# Mutating a minibinder against a Pseudoalteromonas acetyltransferase

The target is a GNAT family acetyltransferase from Pseudoalteromonas.

Target sequence: MMLEIKIKPFSELSTMEFYQISKLRIDVFVVEQQCPYHELDDHDIDDTTQHVMIYKAQQLIAYARCLKPTATFSGAAIGRVVVSDTARGQGIANILMNKAIEQVHLRWPQSELYISAQSYLLTFYTHLGFELCSEPYLEDGIAHQDMKLKKR

Starting binder sequence: RLSIIEVYSQTFDRLEARLERKGNAEALAAAKRARAEIRAALERDRGKSSVDSPNLARANEILAEFYDEQLGFHPQR

The two are predicted to dock like this:
Amino acid sequence: MMLEIKIKPFSELSTMEFYQISKLRIDVFVVEQQCPYHELDDHDIDDTTQHVMIYKAQQLIAYARCLKPTATFSGAAIGRVVVSDTARGQGIANILMNKAIEQVHLRWPQSELYISAQSYLLTFYTHLGFELCSEPYLEDGIAHQDMKLKKR
Amino acid sequence: RLSIIEVYSQTFDRLEARLERKGNAEALAAAKRARAEIRAALERDRGKSSVDSPNLARANEILAEFYDEQLGFHPQR
Repeated sequence: MMLEIKIKPFSELSTMEFYQISKLRIDVFVVEQQCPYHELDDHDIDDTTQHVMIYKAQQLIAYARCLKPTATFSGAAIGRVVVSDTARGQGIANILMNKAIEQVHLRWPQSELYISAQSYLLTFYTHLGFELCSEPYLEDGIAHQDMKLKKR
Repeated sequence: RLSIIEVYSQTFDRLEARLERKGNAEALAAAKRARAEIRAALERDRGKSSVDSPNLARANEILAEFYDEQLGFHPQR
């Protein structure tokens, strides 16, 4: 089955695309993870933010958000990394992250790249070339650590 | 500011609650044993400042196994 990858700023998202992004994020981060909080934030509508979407059979199955330097870290950041429960275990997260990293490098080539990673995903991010850069902290009831992509 | 021990204690509180809701008594018992092991290891590291230590790496690997095998979670957030 072919994957369709779309990368757009907020102003170029269709209303259906924004609905699908919001639904996937809420379904996983709020409902599945049982963490009631304000999932949408103003970074979503910033004109520099890049929304990375993967579709399969016209269904949004994975999403990541690329933020400019100084938005959340001193450098650029990737966050809201999510794969639909029906698409997990198929290598989709690797494809998603590689596209998001590529987009950050294209948009902010002089910047460091950061993530705030849930601690149970650290091995996944380490295999993508990220390295730990903070001590553990609690966010949304789960241990997190900040990671930075190693420069080549 | 939460200590590293408190961070992981609260993380295991959340993990155990999820396992209890799913009714998986065997996984819950295993999580409680792993939690005790990790707490003891982190207590031995108390006062050491480390971003990446063998005890933290072990804690994170154990969490990953529970989330992957028992809860079906994959890269998210």

None of these binders has been made or tested, and all structures and binding effects are computed predictions.

## Step 1: V51Y and L56E

The template, meaning the best design so far, is initially the starting binder. What happens when it receives V51Y in a loop and L56E in helix 3?

Prediction: The variant is far less likely to bind, by the model, and has no reliable placement. The binder's Val51 originally lies along target residues Leu132 to Glu135, while its Leu56 rests against the target's Pro136. Tyrosine may be too bulky, or glutamate may suit the nonpolar proline poorly. Neither mutation is kept.

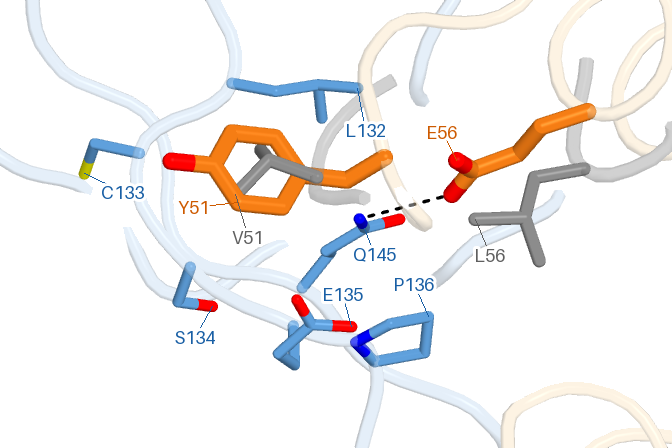
V51Y and L56E near target Leu132 to Pro136 and Gln145, with old side chains gray, new ones orange and target residues blue. Here and below, any dashes link polar atoms that lie close in one sampled model; the discussion ignores those that don't recur across predictions.

## Step 2: I4L and V7H

How does the template respond to I4L and V7H, both in helix 1?

Prediction: The pair is computed to be highly unfavorable, leaving the binding geometry uncertain. Binder Ile4 meets target Pro136, and binder Val7 nestles against target Tyr137, Leu138 and Ala143. A larger, polar histidine may fit this hydrophobic patch badly, though leucine's different branching could contribute. The template stands.

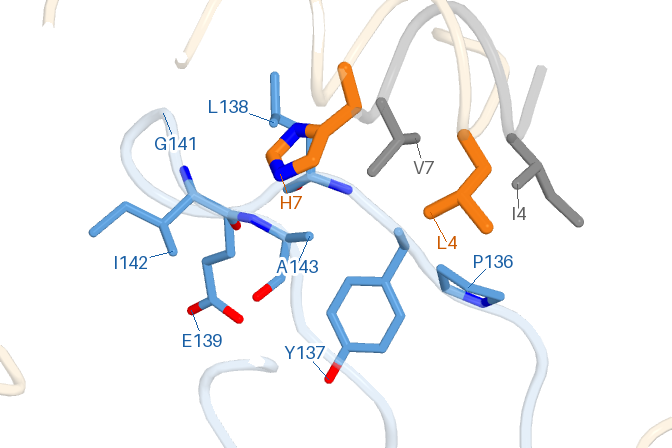
V7H and I4L, overlaid on the earlier design's pose, beside target Pro136, Tyr137, Leu138 and Ala143.

## Step 3: Y8Q

What does Y8Q, alone in helix 1, do?

Prediction: It is predicted to be severely deleterious and is discarded. The binder's Tyr8 covers the target's Pro136 and Ala143, whereas the glutamine variant cannot be placed with confidence. Glutamine lacks a broad ring, so the result suggests that covering this nonpolar surface is important.

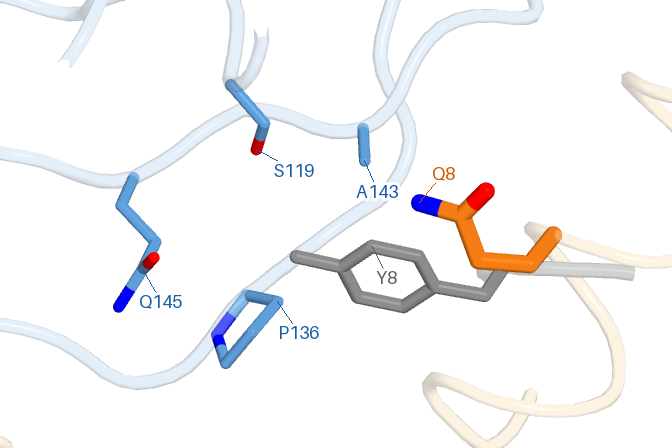
Y8Q, overlaid on the earlier design's pose, near target Ser119, Pro136, Ala143 and Gln145.

## Step 4: V7L and L56F

What follows from V7L in helix 1 together with L56F in helix 3?

Prediction: Predicted binding is weaker, so both are dropped. Binder Leu7 gains target Pro136 but loses Ala143, while binder Phe56 keeps Pro136 and reaches target Gln145. Meanwhile, the binder's Tyr8 leaves Pro136 and its Thr11 no longer rests against Ala143. The added bulk may displace helix 1, but either mutation could be responsible.

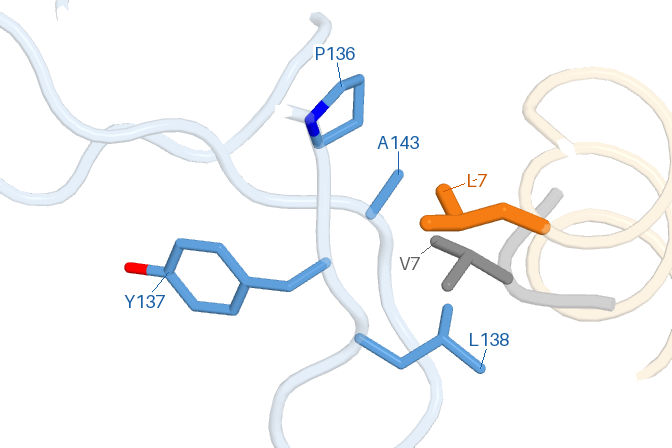
V7L beside target Pro136, Tyr137, Leu138 and Ala143.

## Step 5: N60R and R77L

How do N60R in helix 3 and R77L at the C-terminus fare?

Prediction: The variant is inferior by the score and is set aside. Binder Arg60 retains asparagine's contacts, including a hydrogen bond to target Gln145. Binder Arg77 gives up salt bridges to target Glu139 and Asp140 and hydrogen bonds to Tyr37 and Val81; its replacement lies against target Phe124 instead. Losing these polar interactions is a plausible cause, though unproven.

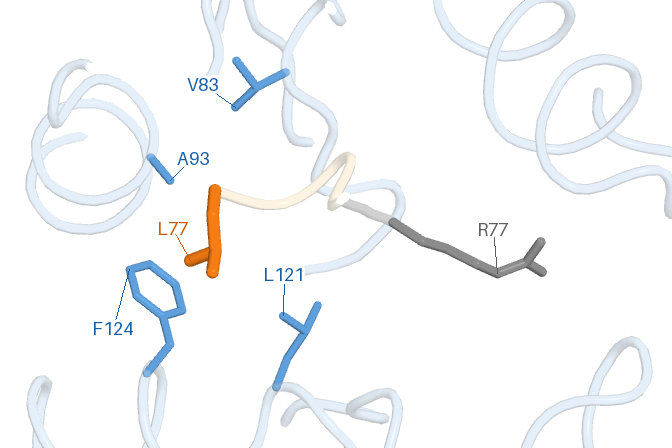
R77L, with the old binder overlaid on the new pose, near target Val83, Ala93, Leu121 and Phe124.

## Step 6: L2F and L63M

What is the effect of L2F near the N-terminus with L63M in helix 3?

Prediction: Together they are computed to be unfavorable, and the template stays. Binder Phe2 meets target Leu138 as leucine does. Binder Met63 settles against target Ser119 and Tyr120, where leucine only grazes Tyr120. However, binder Val51 loses target Leu132 and Cys133, and binder Arg14 loses its hydrogen bond to the target's Gln33 backbone, perhaps outweighing the gain.

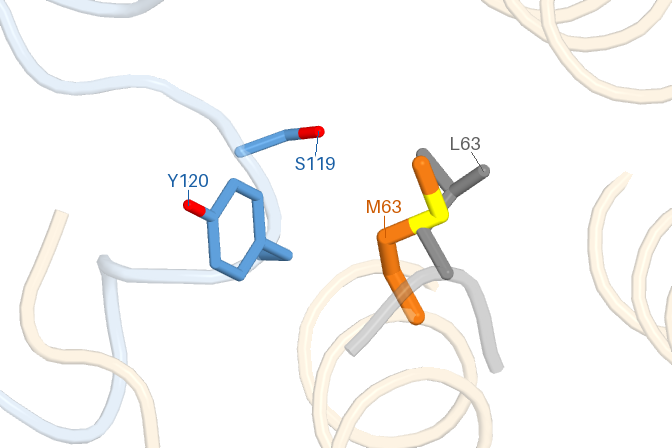
L63M beside target Ser119 and Tyr120.

## Step 7: F73S

What happens with F73S in the binder's C-terminal loop?

Prediction: Predicted binding is stronger, and this variant becomes the template. Binder Phe73 contacts target Glu32, Gln33 and Tyr120, while serine only brushes Arg88 and Tyr120. Elsewhere, the binder's Val7, Arg14 and Leu63 gain the target's Pro136, Cys35 and Ser119, respectively, although its Val51 loses target Cys133 and a backbone hydrogen bond to Gln145. Removing the ring may let the helices seat better.

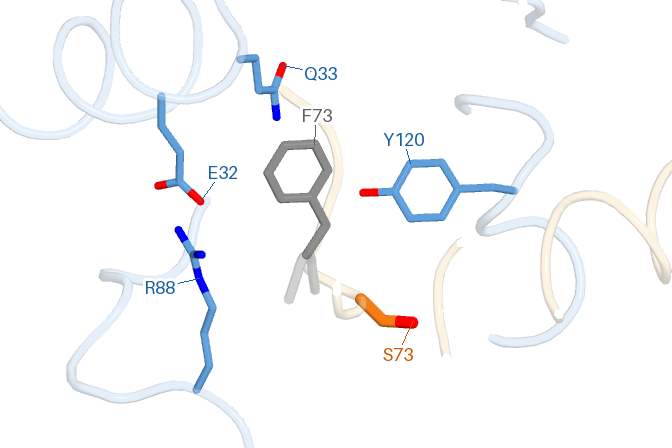
F73S near target Glu32, Gln33, Arg88 and Tyr120.

## Step 8: Y67W

With Ser73 in place, how does Y67W in helix 3 compare?

Prediction: It is predicted to be neutral and is not adopted. Tyrosine and tryptophan both lie against the target's Tyr120, so the larger ring apparently does the same job.

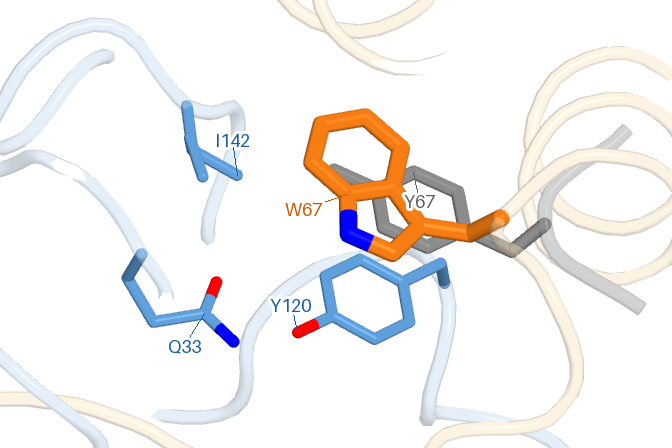
Y67W near target Gln33, Tyr120 and Ile142.

## Step 9: A64F

What does A64F, also in helix 3, do?

Prediction: The variant is less likely to bind, by the model, so binder Ala64 stays. Both side chains make only glancing contact with target Tyr120. The extra bulk adds no interaction, but the contacts do not explain the decline.

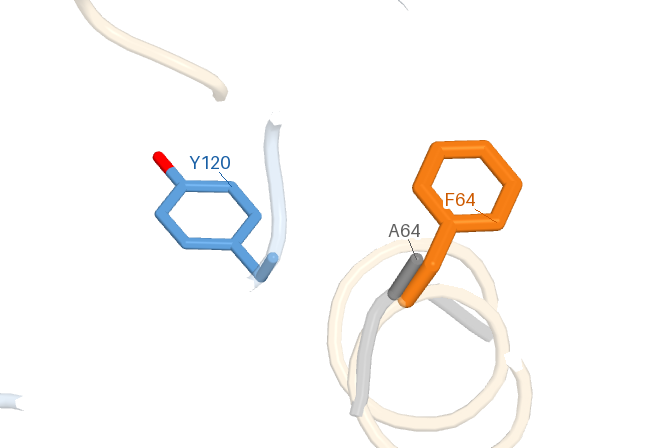
A64F beside target Tyr120.

## Step 10: N60D

How does N60D in helix 3 affect the template?

Prediction: It is predicted to be deleterious and is rejected. Binder Asp60 still meets target Leu122 but loses the hydrogen bond to target Gln145, which binder Tyr8 now engages. Aspartate has asparagine's shape, so the likely costs are a missing hydrogen-bond donor and a new charge beside leucine.

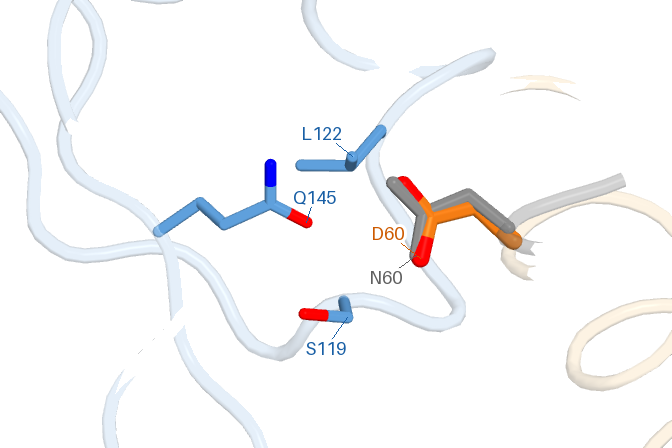
N60D near target Ser119, Leu122 and Gln145.

## Step 11: N60L and L63H

What results from combining N60L and L63H in helix 3?

Prediction: Predicted binding is much weaker, with no trustworthy arrangement of the complex. Leucine cannot reproduce binder Asn60's hydrogen bond to target Gln145, and histidine puts a polar ring where binder Leu63 meets target Ser119 and Tyr120. Either could be costly, and neither is kept.

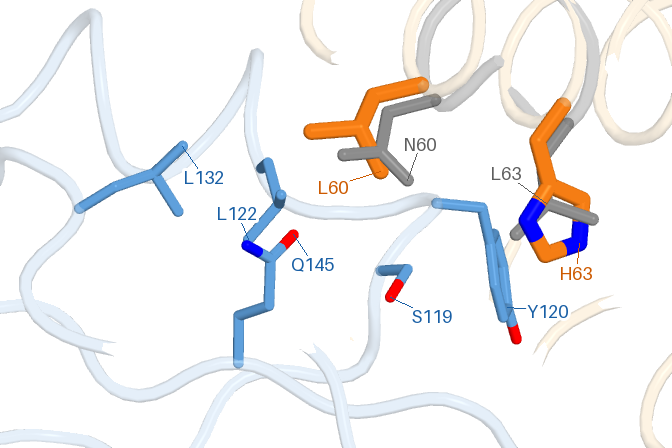
N60L and L63H near target Ser119, Tyr120, Leu122 and Gln145.

## Step 12: K22Y

How does K22Y in helix 1 fare?

Prediction: It is inferior by the score, so the template holds. Binder Lys22 skims target Gln34, and tyrosine merely skims Glu32. Binder Val51 recovers its lost contacts and binder Arg1 forms a salt bridge with target Glu135, but binder Leu63 parts from target Ser119 and Tyr120, and binder Arg14 from target Cys35. The trade is apparently a poor one.

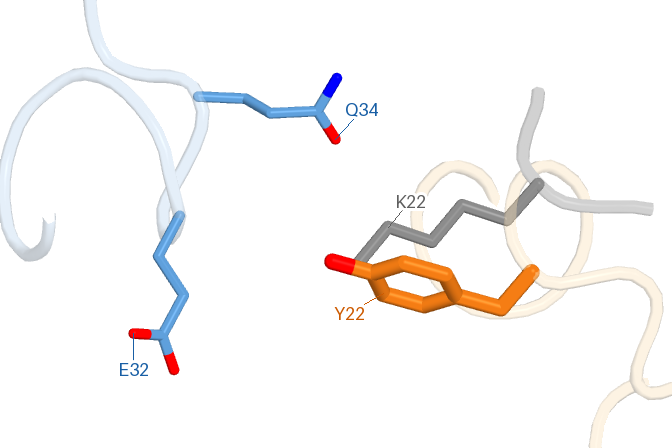
K22Y near target Glu32 and Gln34.

## Step 13: H74L

What is the effect of H74L in the C-terminal loop?

Prediction: Predicted binding is essentially unchanged, and the mutation is left out. Binder His74 contacts target Arg88 and hydrogen-bonds through its backbone to target Tyr120. Leucine only lightly touches those residues and Leu121, suggesting that histidine's interactions are dispensable.

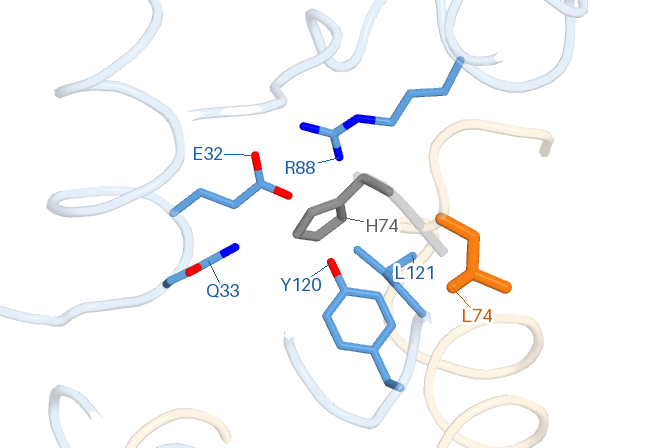
H74L near target Arg88, Tyr120 and Leu121.

## Step 14: I4T and H74F

What happens when I4T in helix 1 accompanies H74F in the C-terminal loop?

Prediction: The pair is predicted to be beneficial and enters the template. Binder Thr4, branched like isoleucine, keeps target Pro136. Binder Phe74 exchanges histidine's interactions for packing against target Tyr120, a natural aromatic partner. Binder Tyr8 gains a hydrogen bond to target Ser119, and binder Val51 regains target Cys133 and its backbone bond to Gln145. The credit cannot be assigned to either mutation alone.

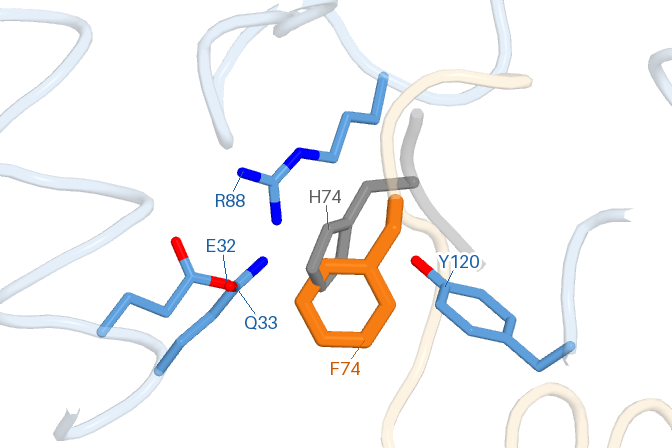
H74F near target Glu32, Gln33, Arg88 and Tyr120.

## Step 15: R35H

How does this template respond to R35H in helix 2?

Prediction: The mutation is computed to be strongly unfavorable and is discarded. Neither side chain makes lasting contact with the target. Binder Phe74 loses target Tyr120 and binder Arg18 loses target Gln34, while binder Gln76 gains target Val81 and Gln118. An indirect effect on the binder's fold is possible, but these shifts do not explain so large a decline.

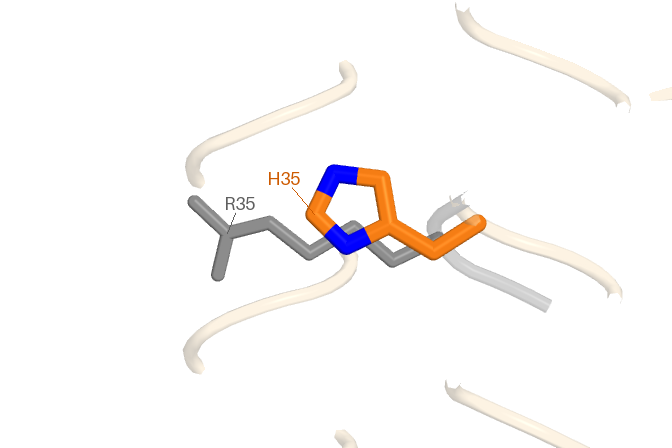
R35H, with no target residue close enough to be drawn.

## Step 16: S49Y

What does S49Y do in the loop before helix 3?

Prediction: By the model, the variant is less likely to bind, so serine stays. Binder Ser49 sits against and hydrogen-bonds to target Glu135, which tyrosine hardly reaches. The hydrogen bonds from binder Tyr8 to target Ser119 and from binder Val51 to target Gln145 also disappear. A small hydroxyl side chain seems to position this loop better.

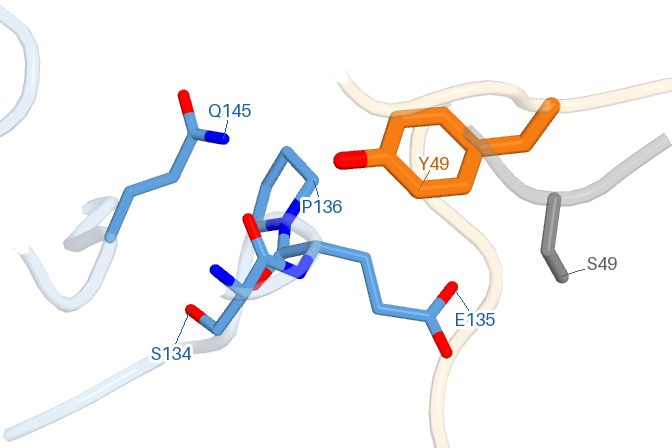
S49Y near target Ser134, Glu135, Pro136 and Gln145.

## Step 17: V51I

How does V51I in the same loop compare?

Prediction: It is predicted to be neutral, leaving the template unchanged. Binder Ile51 keeps target Leu132 and Ser134 and adds Glu135, but loses Cys133 and the backbone bond to Gln145. A few contacts elsewhere lapse too, yet this modest enlargement appears tolerated.

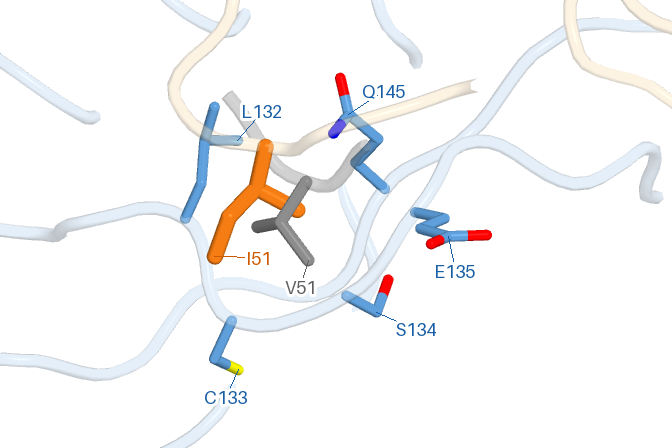
V51I beside target Leu132 to Glu135 and Gln145.

## What the predictions favor

The best design carries I4T, F73S and H74F. Its predicted binding is much stronger than the starting binder's, and its interface is modelled with confidence.

Final binder sequence: RLSTIEVYSQTFDRLEARLERKGNAEALAAAKRARAEIRAALERDRGKSSVDSPNLARANEILAEFYDEQLGSFPQR

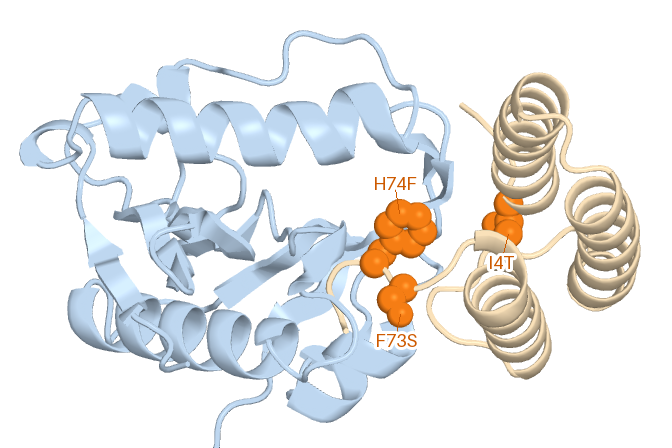
The final complex, with the target pale blue, the binder pale orange and side chains that differ from the start as orange spheres.

The predictions favor close coverage of the target's Pro136 to Leu138 and Ala143, with a ring at binder position 8, compact side chains at 4 and 7, and leucine at 56. Only Tyr8 is probed alone. Along target residues 132 to 135, they favor binder Ser49 and a branched aliphatic residue at 51.

Near target Gln145, they favor the neutral amide of binder Asn60. Around target Tyr120, the preferred binder has Leu63, tyrosine or tryptophan at 67, and Phe74, with small residues at 64 and 73. Its Arg14, Arg18 and Arg21 supply hydrogen bonds around target Glu32 to Gln34, though none is mutated here.

The predictions argue against glutamine at binder position 8, aspartate at 60, aromatic bulk at 22, 49, 64 or 73, and histidine in place of Arg35, even though that residue lies outside the interface.